Scientist: The target is a bacterial DUF7689 domain-containing protein: MREIIEQLFPRLRESGFEITSPPDPTYNCVAWAAGDITRWWWPAESPFSYWPAEVRRDESVASFLEAFATIGYEITDSGDVETTFEKVAVFASSDGIPTHVARQLIDGTWTSKLGRLEDIGHTVVNGVSGSEYGNAVLFLKRRILTTA

The starting binder is a nanobody: QVQLVESGGGVVQTGDSLMLSCTVSGHISSNARVGWFRQTPRKQREFVAAIRWSDGVTIYGNSVKGRFTVSRDNAKNMVYLRMNSLKPEDTAVYFCAVIPRRYELAVLPEDYNYWGQGTQVTVSS

How does it sit?

Colleague: Structures and binding effects here are all computed, not measured, and numbering runs sequentially along each chain. In the binder's CDR3, L105 nestles among target L8, F9, L114, L117, E132 and Y133. Nearby, V107 touches target I4 and L117, L108 lies against R116 and L117, and D111 forms a salt bridge with R116. CDR1's R33 pairs with target E132. In CDR2, R52 hydrogen-bonds to the target's S131 backbone, and I59 rests on its helical Q7 and L8.

Scientist: With that as the baseline for the first round, would an L105Y variant outcompete it?

Colleague: No, it is predicted to lose. Tyrosine keeps target L8, L114 and L117 but gives up F9, E132 and Y133, although framework F47 picks up target I4. The ring may fit this largely hydrophobic site poorly.

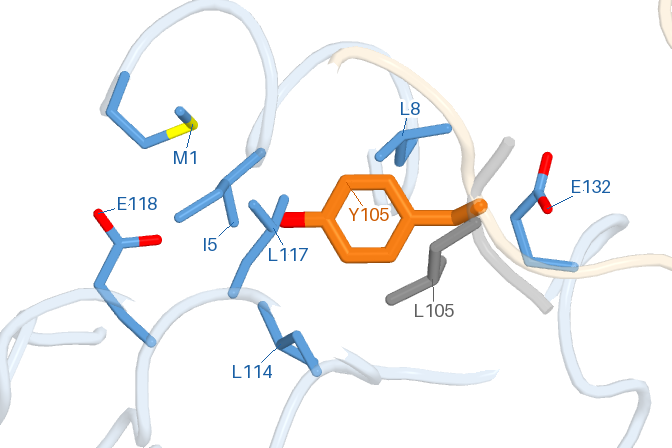
L105Y near target L8, L114 and L117, with the old side chain gray, the new one orange and target residues blue. Dashes in these pictures mark polar contacts in a single prediction; some don't hold up in repeat predictions, and the text doesn't count them.

Scientist: Suppose we introduce I59V and Y103F. What happens to binding?

Colleague: Predicted binding increases, and the pair becomes the baseline. Valine keeps target Q7 and L8. In CDR3, Y103 has no steady partner, whereas phenylalanine meets target W40 and R116, while L105 loses Y133. Dropping the hydroxyl may ease packing, but neither mutation can be credited alone.

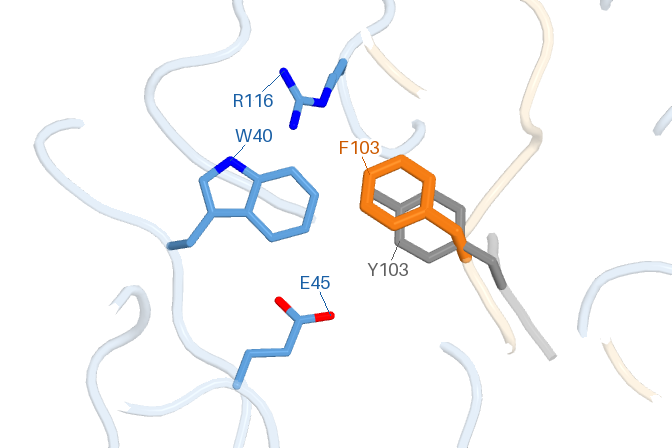
Y103F with target W40, E45 and R116.

Scientist: In what direction, if any, would V59L with V107L move binding?

Colleague: Downward, in the prediction. Position 59 still touches target Q7 and L8, and 107 still touches I4 and L117, so the contacts don't explain the drop.

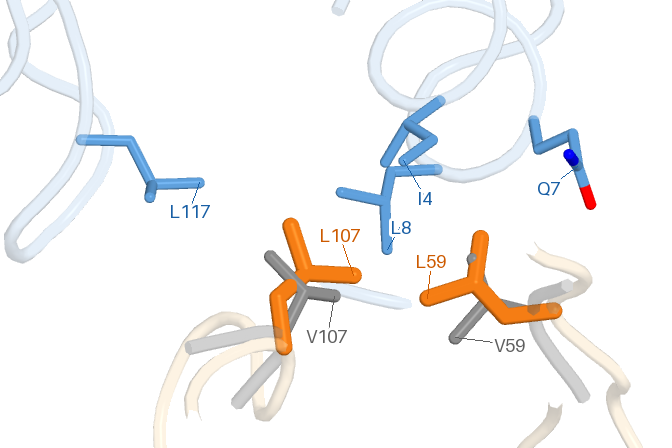
V59L and V107L with target I4, Q7, L8 and L117.

Scientist: Is P100R, in CDR3, harmful or helpful?

Colleague: Neither, by the prediction, so proline stays. Neither residue holds the target steadily. Neighboring contacts shift, including a new salt bridge from binder E104 to target R116, without evident benefit.

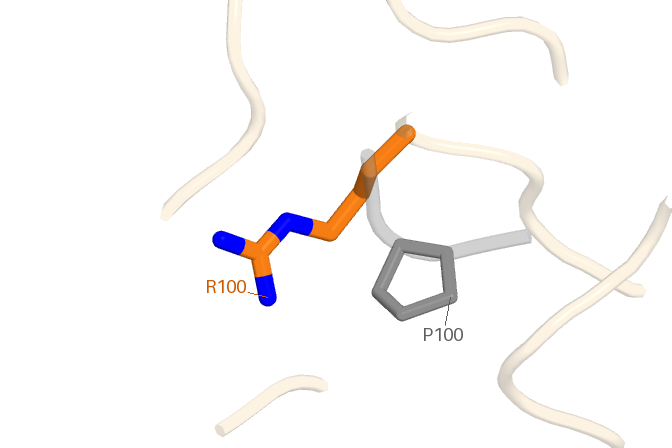
P100R, with no target residue close enough to draw.

Scientist: What happens if we go with L108V and D111N?

Colleague: Predicted binding gets weaker. Valine still reaches target R116 and L117, but position 111 trades its salt bridge with R116 for a hydrogen bond, and L105 loses target F9. Removing the charge could be costly, though the smaller valine may contribute.

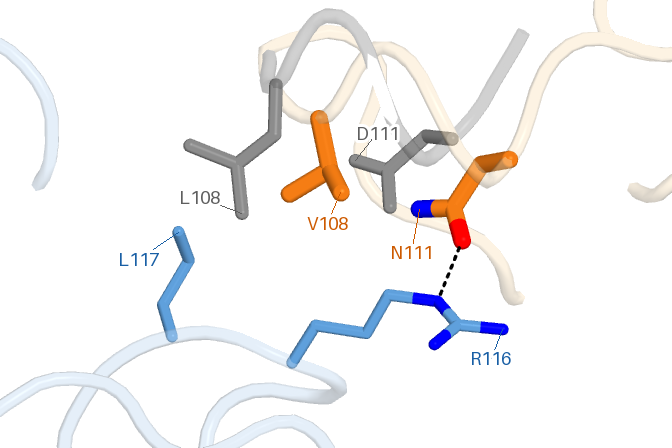
L108V and D111N with target R116 and L117.

Scientist: Would L105Y outcompete the present baseline?

Colleague: No, it is again expected to lose. Here tyrosine keeps leucine's partners except target E132, and hydrogen-bonds to Y133 and the G115 backbone. Those bonds apparently don't compensate for putting a bulkier, more polar group there.

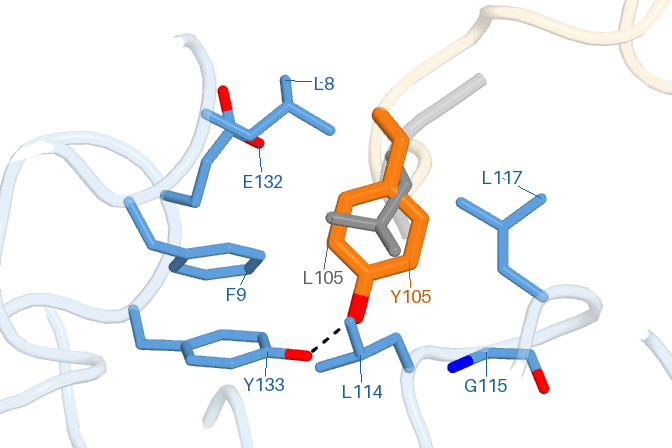
L105Y with target L8, F9, L114, G115, L117, E132 and Y133.

Scientist: Suppose we combine L105Y with V107W.

Colleague: Predicted binding decreases sharply. The original residues cover the target's hydrophobic patch around I4, L8 and L117, but this variant cannot be placed reliably. Two large rings may crowd that patch.

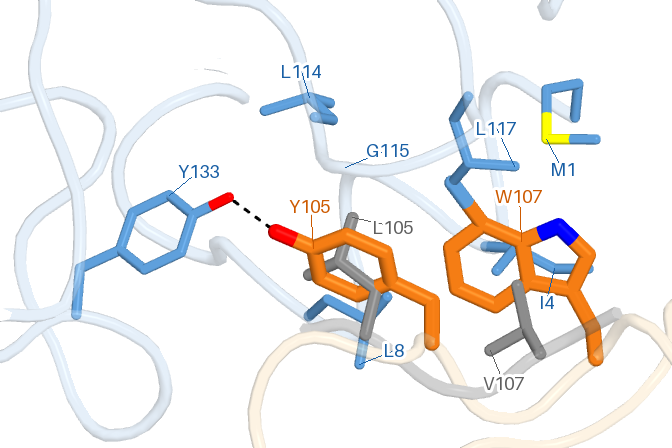
L105Y and V107W with target I4, L8, L114 and L117.

Scientist: Which way would L108F move binding?

Colleague: Downward, as modelled. Leucine touches target R116 and L117, whereas phenylalanine keeps only L117, and binder V107 loses its own hold on L117. The ring seems to disturb its neighbor's packing.

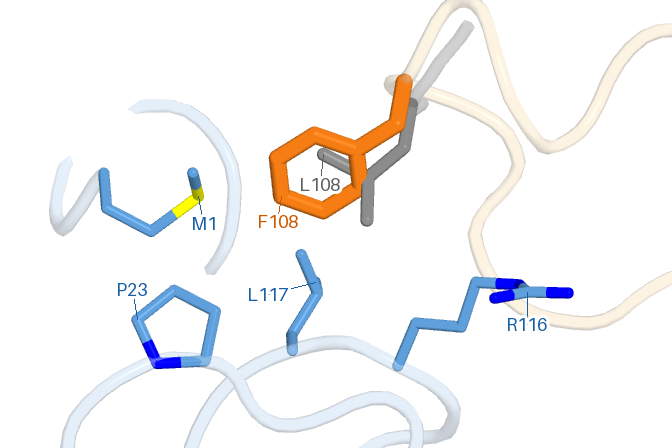
L108F with target R116 and L117.

Scientist: Is R33M harmful or helpful?

Colleague: Very harmful, the prediction says. Arginine's salt bridge with target E132 disappears, and methionine finds no lasting partner. It offers length without charge, which suggests the charge matters.

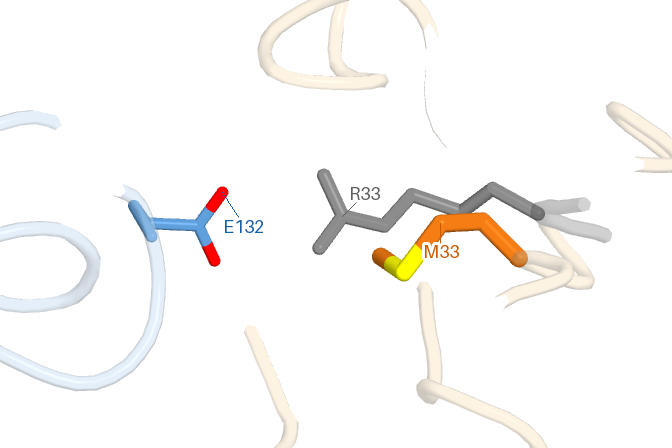
R33M with target E132.

Scientist: What happens if we go with L105S?

Colleague: Modelled binding gets weaker. Of leucine's partners, only target L117 remains. Small, polar serine probably leaves the site underfilled.

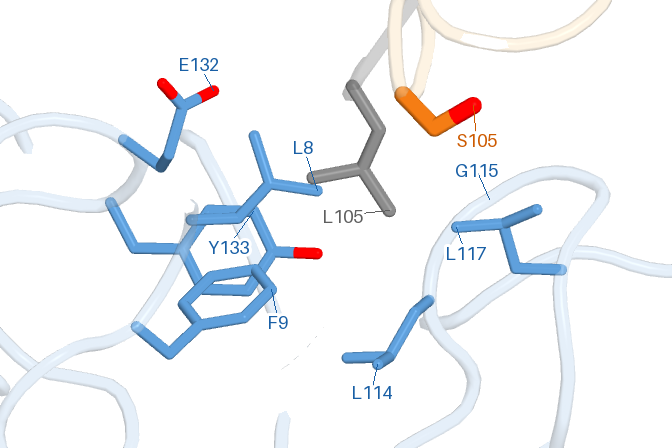
L105S with target L8, F9, L114 and L117.

Scientist: Would L105M outcompete the baseline?

Colleague: Plausibly not; they are predicted to be evenly matched, so leucine stays. Methionine keeps target L8, F9, L114 and L117, exchanging E132 for Y133. A flexible, nonpolar chain of similar size seems to do the same job.

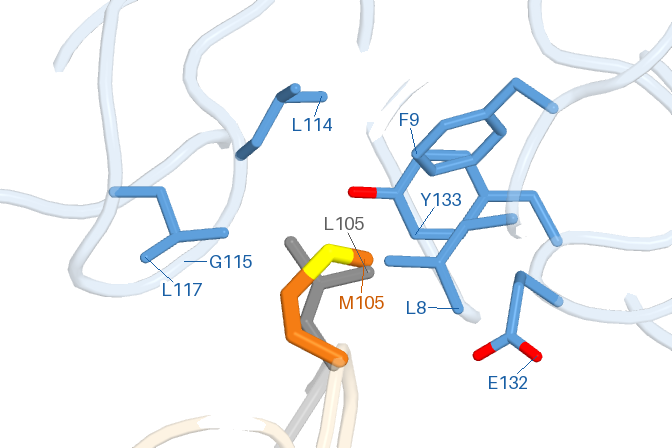
L105M with target L8, F9, L114, L117 and Y133.

Scientist: Suppose the next round introduces R33K.

Colleague: Predicted binding increases, making this the baseline. Lysine preserves the salt bridge with target E132. Meanwhile, binder F103 gains target T99, E104 pairs with R116, and L105 regains Y133, though a couple of other contacts fade. The slimmer cation may let CDR3 settle better.

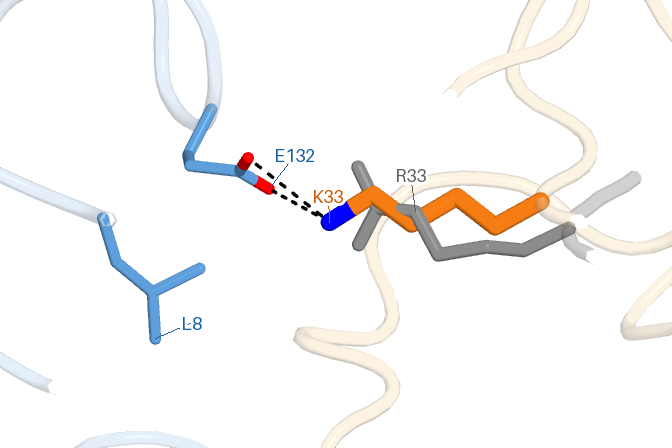
R33K with target L8 and E132.

Scientist: In what direction would V57A with V107G move binding?

Colleague: Steeply downward, as computed. In CDR2, valine rests on target S131, which alanine only grazes. Glycine at 107 abandons target I4 and L117, and the bridge from binder E104 to R116 goes too. Lost packing is a likely cause, but the mutations' shares can't be separated.

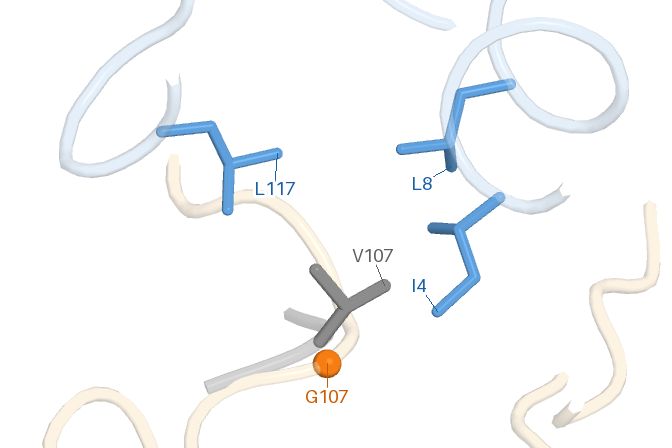
V107G with target I4, L8 and L117.

Scientist: Is P100R harmful or helpful now that K33 is present?

Colleague: Still neither in the prediction, and it isn't kept. Like proline, arginine makes no steady target contact, so its charge seems to have nothing to work on.

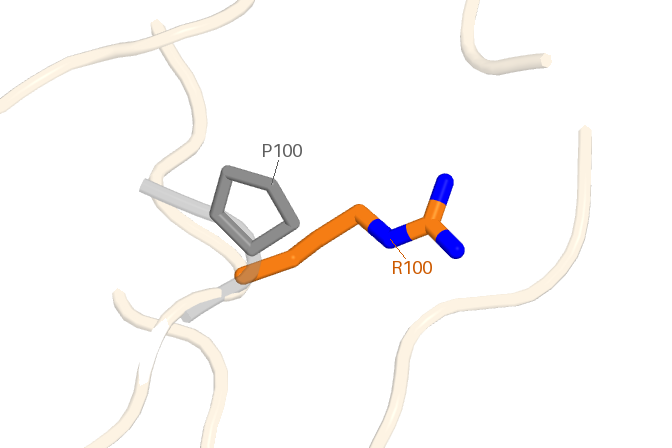
P100R, without any target residue near enough to show.

Scientist: What happens if we go with V59I and L105F?

Colleague: Predicted binding gets weaker. Isoleucine adds target I4 to Q7 and L8, while phenylalanine swaps E132 for G115, so the contacts offer no clear explanation. A poor ring fit would echo tyrosine, but this also undoes part of an earlier favorable pair.

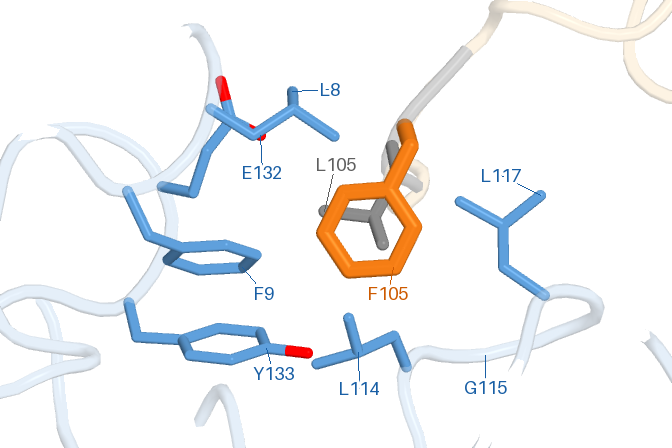
L105F with target L8, F9, L114, G115, L117 and Y133.

Scientist: Would R52Y outcompete the baseline?

Colleague: No, it is predicted to lose. Tyrosine still touches target S131 but replaces the backbone hydrogen bond with one to E132. Binder D55 gains a bond to S131, while E104 loses its bridge to R116. Arginine's positive charge may better suit the neighborhood of acidic E132.

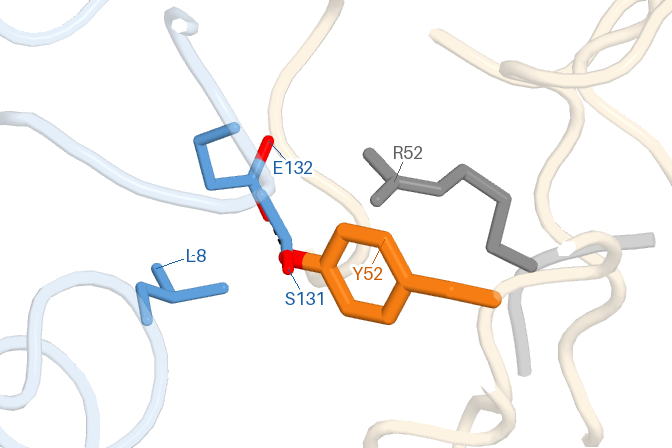
R52Y with target S131 and E132.

Scientist: Suppose we introduce L105R and L108F.

Colleague: Predicted binding decreases greatly. Both leucines pack against the target, sharing L117, whereas the variant has no dependable placement. Burying a charge among hydrophobic residues is probably costly, and L108F is already unfavorable alone.

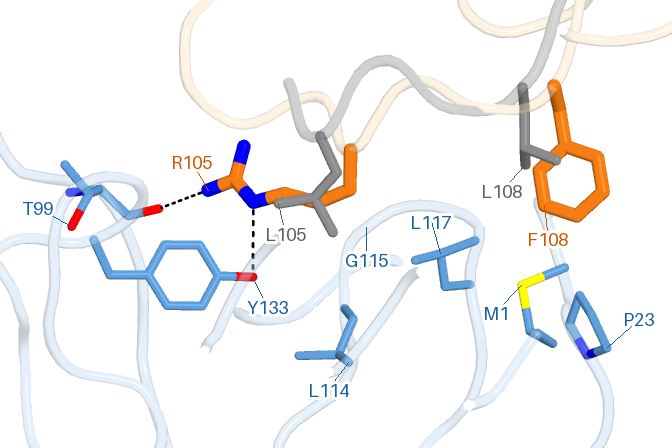
L105R and L108F with target L114, G115, L117 and Y133.

Scientist: Which way would N31R, in CDR1, move binding?

Colleague: Upward, in the prediction, and it is carried forward. Asparagine has no steady partner, but arginine reaches a salt bridge with E59 in a target loop. Binder F103 also gains target E132 and Y133, while L105 loses L117. The longer, positive side chain plausibly recruits an unused acidic site.

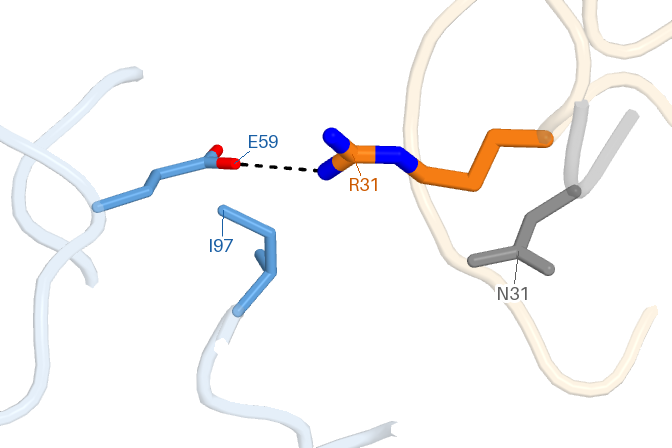
N31R with target E59 and I97.

Scientist: Which design is best overall?

Colleague: That one, carrying N31R, R33K, I59V and Y103F. It is predicted to bind far better than the start, with a confidently modelled interface: QVQLVESGGGVVQTGDSLMLSCTVSGHISSRAKVGWFRQTPRKQREFVAAIRWSDGVTVYGNSVKGRFTVSRDNAKNMVYLRMNSLKPEDTAVYFCAVIPRRFELAVLPEDYNYWGQGTQVTVSS

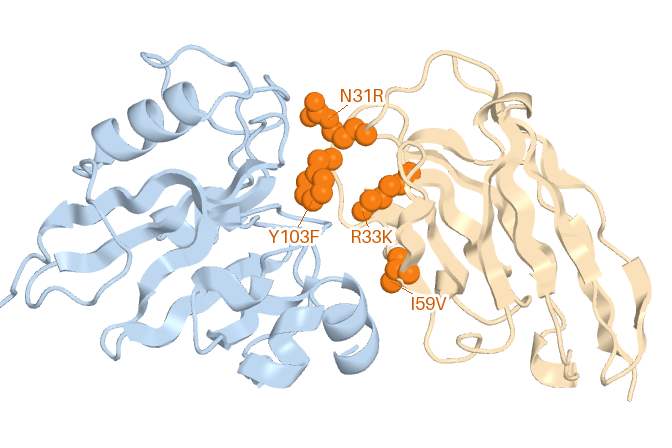
The final complex, with the target pale blue, the binder pale orange and side chains differing from the start as orange spheres.

Scientist: So what does this target want from a binder?

Colleague: The predictions favor moderately sized hydrophobic side chains surrounded by matched charges. Binder position 105 suits leucine or methionine against target L8, F9 and L114, with V107 and L108 covering I4, L117 and R116. V59 and F103 are favored as a pair.

Around that core, they favor arginine at 31 for target E59, lysine at 33 for E132, and arginine at 52 for the S131 backbone. Aspartate at 111, facing target R116, and valine at 57, on S131, look worth keeping, though each changes only alongside another mutation.

They disfavor tyrosine or serine at 105, phenylalanine at 108, tyrosine at 52 and losing the charge at 33. Combinations that enlarge or remove the side chain at 107 also fare poorly. Extra contacts alone don't ensure better predicted binding; size and charge need to suit the site.